# Editing a minibinder against a PCRF domain-containing protein

The target was a PCRF domain-containing protein, possibly a single domain of it.

Target sequence: MVVTVDDIKAFEKLKLISQIAPVKERISSFERKHGCRLKAFEERLKQLPEDFERWDDFIEWKAYADSLKDLESRLKKIEDATDFRIAPG

Starting binder sequence: GLSPEERWKYKVVAYLHATALFELREEVENGEISAEEARRLARLILKELIEIAEKSSFKEIRDFLLQ

Structure prediction before any mutation:
């Protein structure tokens, strides 16, 4: 049995999809908790009294948002590269 | 233990360190540095971030993050 370039890319794609799902769920959880998107939450923080629970949430939410952007970029690069033919076996 | 402010500061350090790690990963993938060099720089950057966070007030760090 020969592992092809297409097999490797399919495995990496599945790995990325499995990483994206929980990240999206954590972001949704923060959205439900605070009733807004991250940008709106950030604007609220500029005007609210200091509360380290909200600031902990902001940092975690921002980290998940950045991670999602990176994971989706990596997935798109794989999807854009999958149009070539099967490698030699 | 850590006070709430101290805990928050180390979460900020972890966040900024992750940003630096994304950049180092790109440099390794581009062949600009080796994986071993990237690990060394990652440890150095973490140490520097911790030192800065420990010397900075909550308001200084907050203002930096929100700019």
């Amino acid at each position: 049995m020969v592992v092809t370039v297409d097999d490797i890319k399919a495995f990496e794609k599945l790995k990325l999809i499995s990483q994206i799902a929980p990240v999206k769920e954590r972001i949704s959880s923060f959205e439900r908790k605070h009733g807004c998107r991250l940008k709106a939450f950030e604007e609220r923080l500029k005007q609210l009294p200091e509360d380290f629970e909200r600031w902990d949430d902001f940092i975690e939410w921002k980290a998940y948002a950045d991670s999602l952007k990176d994971l989706e970029s990596r997935l798109k690069k794989i999807e854009d590269a999958t149009d070539f033919r099967i490698a030699p076996g | 233990g850590l006070s709430p402010e101290e805990r928050w500061k180390y979460k900020v350090v972890a966040y900024l360190h992750a940003t630096a790690l994304f950049e180092l990963r790109e440099e390794v993938e581009n062949g600009e540095i080796s994986a071993e060099e990237a690990r060394r720089l990652a440890r150095l950057i973490l140490k520097e971030l911790i030192e800065i966070a420990e010397k900075s007030s909550f308001k200084e760090i907050r203002d930096f993050l929100l700019q």

All structures and binding effects described here were computed, and only experiments could confirm them.

## 1. W8I+T19K

On the binder's first helix, Trp8 rested against target Phe52 and Trp55 and hydrogen-bonded to the latter's backbone, while Thr19 had no lasting target contact. The mutant came out ahead in the prediction and became the parent for further edits.

Ile8 still touched Phe52, and Lys19 formed a salt bridge with target Asp66. Elsewhere, binder Leu65 shifted from target Ile59 to Trp55. The new charge pairing may have outweighed the lost tryptophan contacts, though neither edit was tested alone.

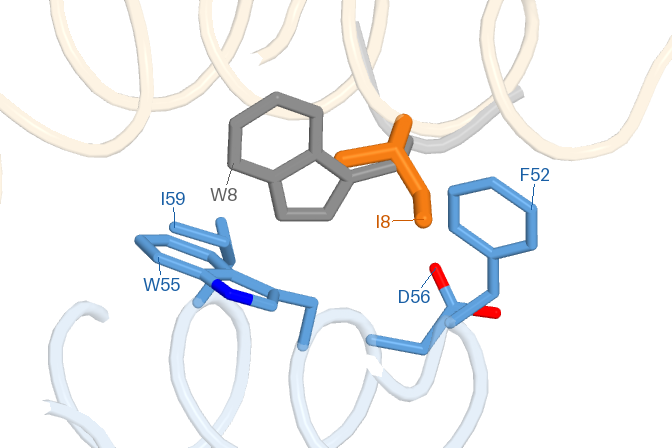
W8I beside target Phe52, Trp55 and Ile59, with the old side chain gray, the new one orange and target residues blue. Throughout, dashed lines are the polar contacts of just the one model drawn; the description keeps to bonds found in a majority of the models.

## 2. F58Y+R62H

On the binder's third helix, Phe58 touched target Glu50, Phe52 and Trp55, while Arg62 lay against Trp55 and paired with Glu50. These edits were predicted to be severely damaging, and the parent was kept.

No reliable bound arrangement emerged. Histidine is shorter than arginine and mostly uncharged, so it probably gave up the salt bridge; tyrosine's added hydroxyl may also have fitted poorly.

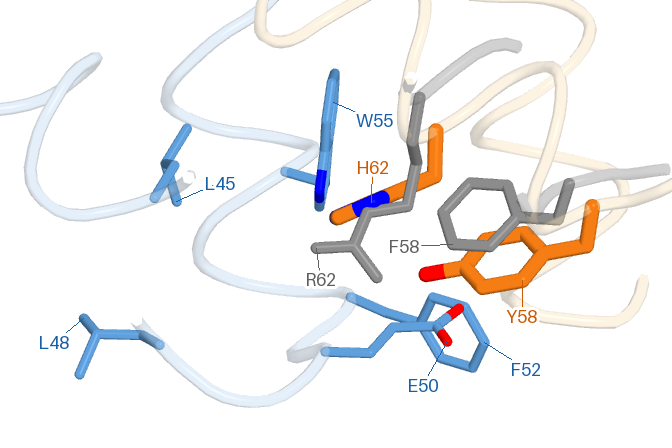
F58Y+R62H with target Glu50, Phe52 and Trp55.

## 3. P4D+Y15L

Binder Pro4 touched target Phe52. Binder Tyr15 lay across target Ile59, Lys62, Ala63 and Asp66, hydrogen-bonding to the aspartate. In the prediction, this mutant fell behind the parent.

Its placement was uncertain. Leucine offers neither tyrosine's broad ring nor its hydroxyl, and a charged aspartate would plausibly be a poor neighbour for Phe52.

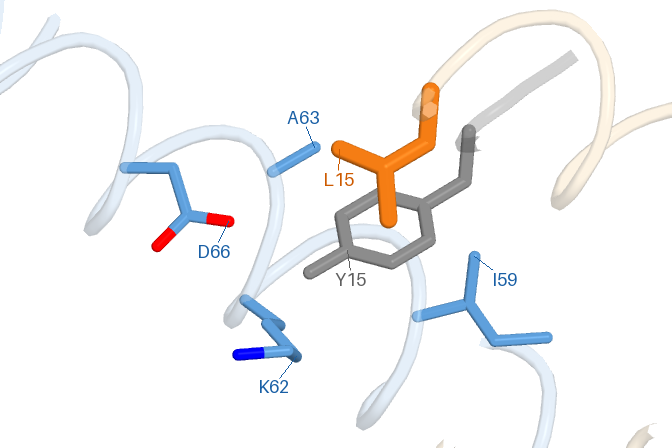
Y15L among target Ile59, Lys62, Ala63 and Asp66.

## 4. K11R+Y15K+F58L

Binder Lys11 formed salt bridges with target Asp56 and Glu60 and touched Ile59. Binder Tyr15 covered the surface around target Ala63, and binder Phe58 met target Glu50, Phe52 and Trp55. The prediction put the mutant far behind.

Its contacts could not be assigned. Because arginine preserves the positive charge, removing the aromatic rings from both helices seems the likelier cause.

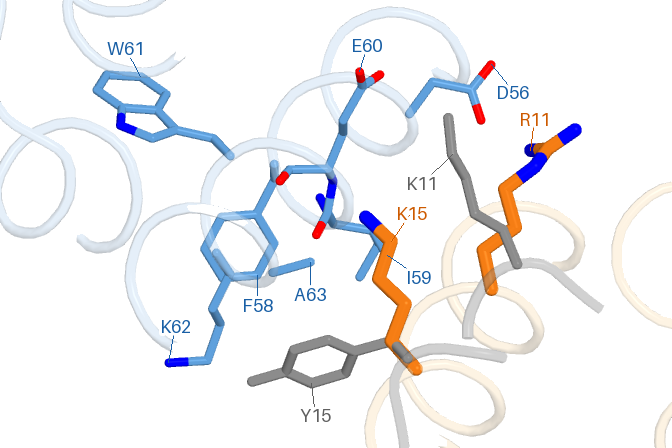
K11R+Y15K near target Asp56, Ile59, Glu60 and Ala63.

## 5. K19Y+E26D

Both binder residues made salt bridges, Lys19 with target Asp66 and Glu26 with target Lys77. Replacing them was predicted to be damaging.

The modelled complex was too uncertain to interpret. Tyrosine cannot supply lysine's charge, and aspartate, although still negative, may have been too short to reach Lys77.

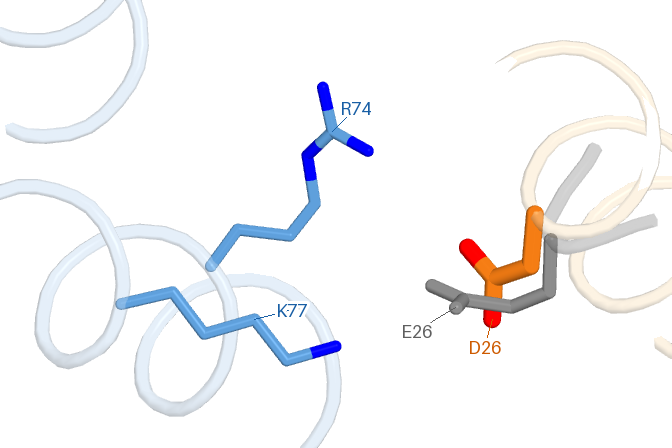
E26D with target Arg74 and Lys77.

## 6. I8E+R62H

Binder Ile8 sat against target Phe52, while binder Arg62 engaged target Glu50 and Trp55. This combination came out far behind in the prediction.

No dependable binding mode was found. Burying glutamate against an aromatic ring would be costly, and histidine probably weakened the pairing with Glu50. R62H had now appeared in two large setbacks, but always with another edit.

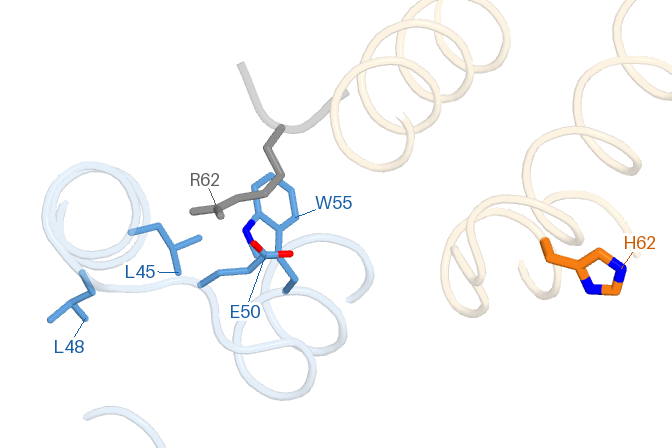
R62H near target Leu45, Glu50 and Trp55.

## 7. R25E+F58W

Binder Arg25 paired with target Asp70 but also lay against the similarly charged target Arg74. Binder Phe58 contacted target Glu50, Phe52 and Trp55. The edits were predicted to be tolerated, leaving the mutant about level with the parent, which was retained.

Glu25 formed a salt bridge with Arg74 in place of the one to Asp70. Trp58 hydrogen-bonded to Glu50 and stayed against Trp55, but left Phe52. Binder Phe22 also lost contact with target Ser67, and binder Leu66 lost a backbone hydrogen bond to target Lys46. Gains and losses may simply have cancelled.

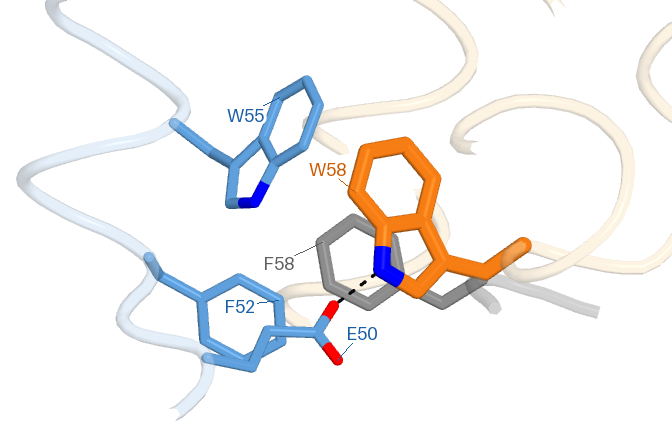
F58W beside target Glu50, Phe52 and Trp55.

## 8. Y15N+L66F

Binder Tyr15 spanned the target helix from Ile59 to Asp66, and binder Leu66 nestled against target Lys46, Trp55 and Phe58. Heavy damage was predicted for this pair of edits.

The mutant could not be placed with confidence. Asparagine probably covered too little of the surface beneath tyrosine, while a rigid phenylalanine may have crowded leucine's site.

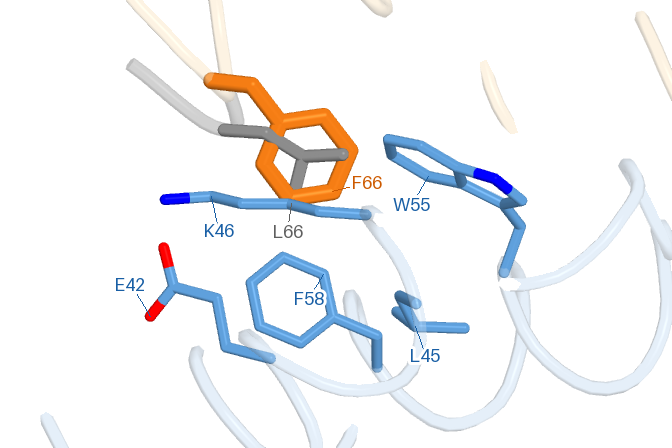
L66F among target Lys46, Trp55 and Phe58.

## 9. F58Q+R62K+L66D

Binder Phe58, Arg62 and Leu66 all touched target Trp55, with Arg62 also pairing with target Glu50. The mutant finished far behind the parent in the prediction.

No trustworthy interface was obtained. Lysine conserves the charge, so the more plausible problem was that glutamine and aspartate made a largely hydrophobic face of the third helix polar.

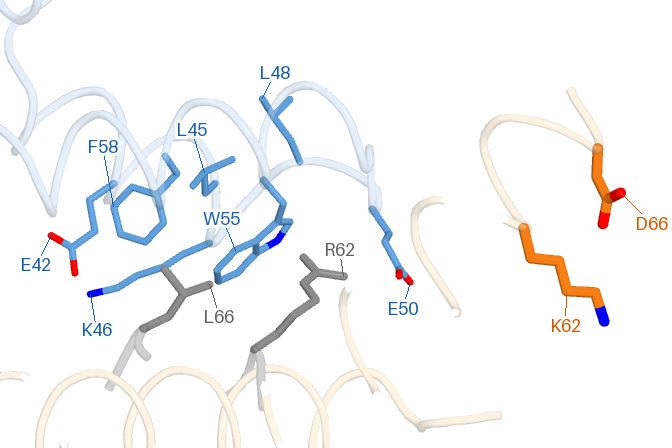
R62K+L66D with target Lys46, Glu50, Trp55 and Phe58.

## 10. I8N+L65W

Binder Ile8 and Leu65 leaned on target Phe52 and Trp55, respectively. The prediction placed this mutant behind the parent.

Its bound geometry remained unclear. Asparagine may have been too polar for the aromatic patch, or tryptophan too bulky for position 65.

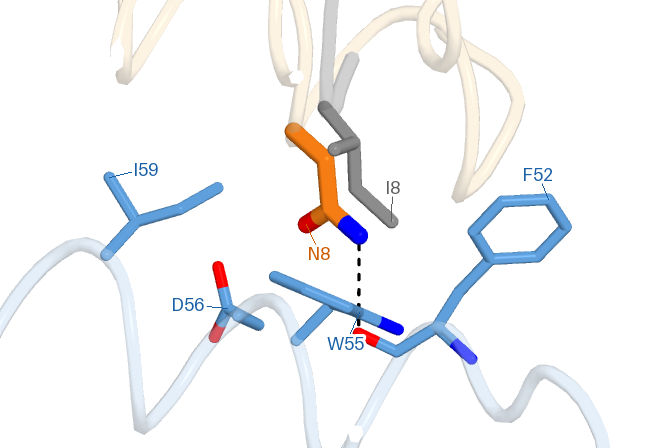
I8N near target Phe52, Trp55 and Ile59.

## 11. I8R+K19H

Binder Ile8 made a nonpolar contact with target Phe52, and binder Lys19 a salt bridge with target Asp66. Together, the edits were predicted to be strongly damaging.

There was no credible complex to inspect. Arginine brought charge to a site that had accommodated hydrophobic tryptophan and isoleucine, while histidine probably removed charge where it was useful.

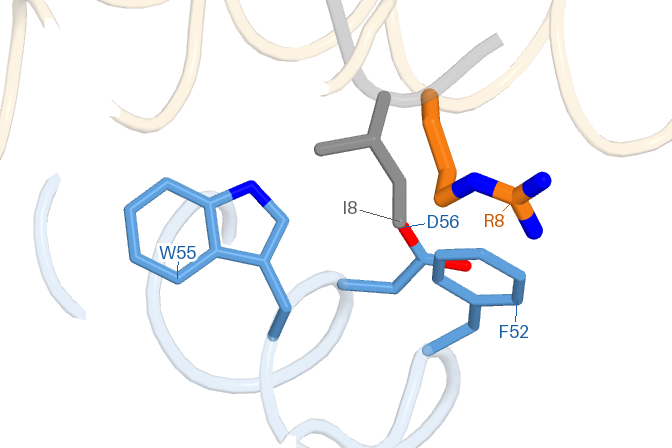
I8R beside target Phe52, Trp55 and Asp56.

## 12. E26Q+R62L

Binder Glu26 paired with target Lys77, and binder Arg62 paired with target Glu50 while lying on Trp55. This mutant came out behind in the prediction.

Its contacts were unresolved. Both replacements are neutral, so lost salt bridges offer a reasonable explanation, even if leucine could still reach Trp55.

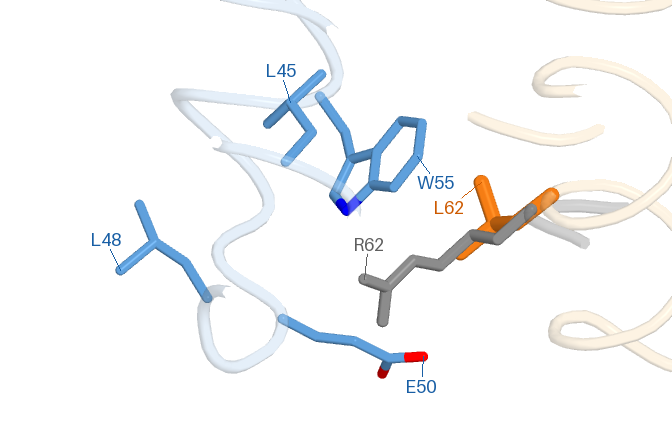
R62L with target Leu45, Glu50 and Trp55.

## 13. K11Q+V12L

Binder Lys11 and Val12 both touched target Ile59, and the lysine also bridged to target Asp56 and Glu60. Changing them was predicted to be highly damaging.

The binder's position on the target was left in doubt. Glutamine lacks the charge that complemented those acids, and leucine's extra carbon may have pushed the helices apart.

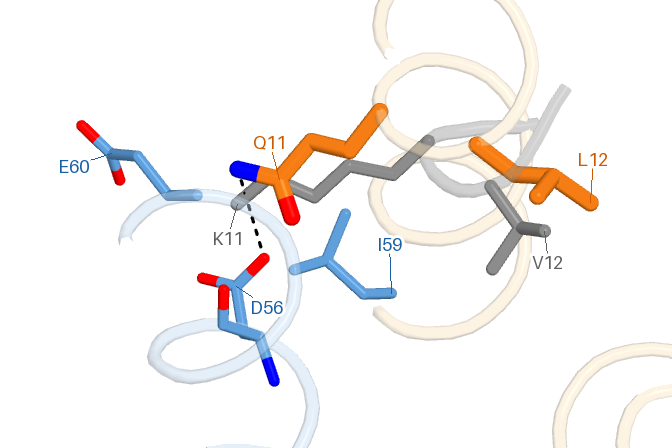
K11Q+V12L near target Asp56, Ile59 and Glu60.

## 14. A18M+F22I

Binder Ala18 had no persistent partner on the target, whereas binder Phe22 lay against target Ser67 and Asp70. The edits were predicted to be advantageous, and this mutant became the parent.

Met18 reached target Ala63, while Ile22 kept only the Asp70 contact. The longer methionine may have filled unused space, although a benefit from the smaller residue at position 22 could not be excluded.

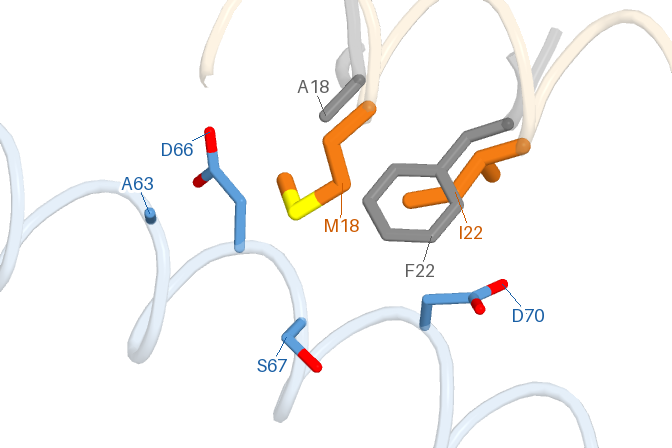
A18M+F22I with target Ala63, Ser67 and Asp70.

## 15. Y10K+R62K+L65M

Binder Tyr10 made no consistent target contact. Binder Arg62 and Leu65 both touched target Trp55, and the arginine paired with target Glu50. Coming out ahead in the prediction, the mutant took over as parent.

Binder Lys62 preserved the salt bridge and the Trp55 contact. Met65 touched Trp55 and also reached the target's own Lys62, while Lys10 found no regular partner. Elsewhere, binder Phe58 left Trp55, binder Leu66 left target Glu42, and binder Glu5 came near the like-charged Glu50. Methionine's flexible reach may have helped, but these mixed changes did not clearly explain the gain.

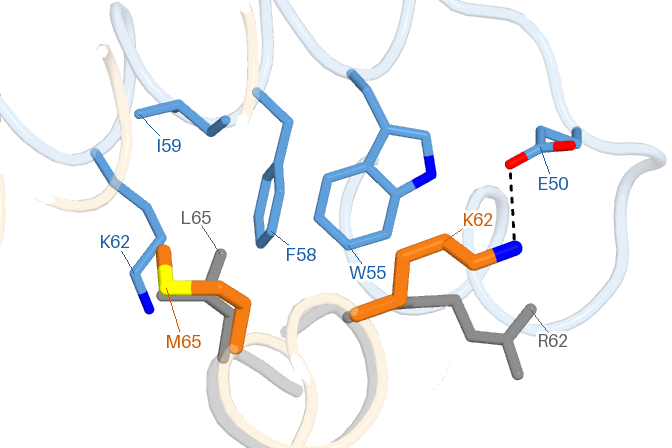
R62K+L65M beside target Glu50, Trp55 and Lys62.

## 16. V12E+Y15F+L66F

Binder Val12 touched target Ile59, binder Tyr15 hydrogen-bonded to target Asp66, and binder Leu66 met target Lys46, Trp55 and Phe58. The prediction left this mutant far behind, so the parent stood.

No convincing complex resulted. Plausible causes included a charge pressed against Ile59, the loss of tyrosine's hydroxyl, and crowding at position 66.

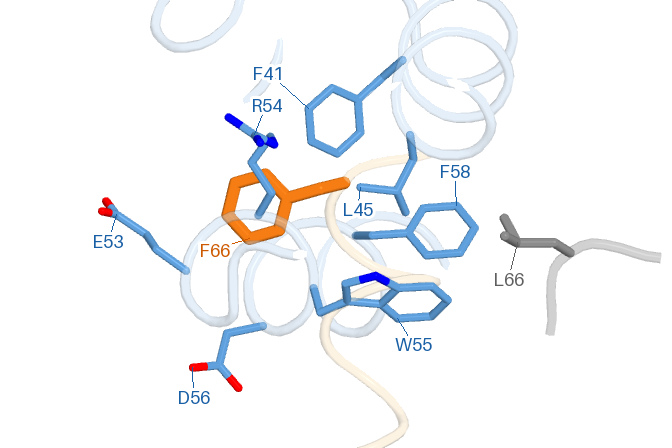
L66F near target Leu45, Trp55 and Phe58.

## The resulting design and what the target favored

Mutant 15 was the best overall and came out far ahead of the starting binder in the prediction. It carried W8I+Y10K+A18M+T19K+F22I+R62K+L65M, accumulated from mutants 1, 14 and 15.

Final binder sequence: GLSPEERIKKKVVAYLHMKALIELREEVENGEISAEEARRLARLILKELIEIAEKSSFKEIKDFMLQ

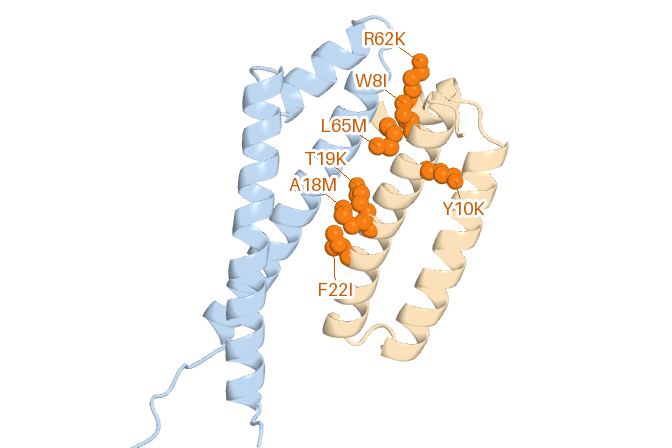
The whole final complex, with the target pale blue, the binder pale orange and side chains that differ from the start shown as orange spheres.

The predictions favored hydrophobic coverage of target Phe52, Trp55, Phe58 and Ile59. The binder's first helix supplied Pro4, Ile8 and the compact Val12, and its third supplied Phe58, the flexible Met65 and Leu66. Tryptophan was also tolerated at binder position 58, alongside R25E. Around target Ala63, the preferred binder residues were Met18 and Tyr15, whose hydroxyl could reach target Asp66, with binder Ile22 farther along.

Around this core, the predictions favored long, positive side chains facing the target's acids: binder Lys11 with Asp56, Lys19 with Asp66, and lysine or arginine at position 62 with Glu50. Binder position 25, between target Asp70 and Arg74, appeared to accept either charge.

Since edits always came in groups, individual warnings remain inferences. The predictions argued against polar or charged residues at binder positions 8 and 12, replacing Tyr15, removing the ring at 58, placing aromatics at 65 or 66 or an acid at 66, and neutralizing positions 11, 19 or 62.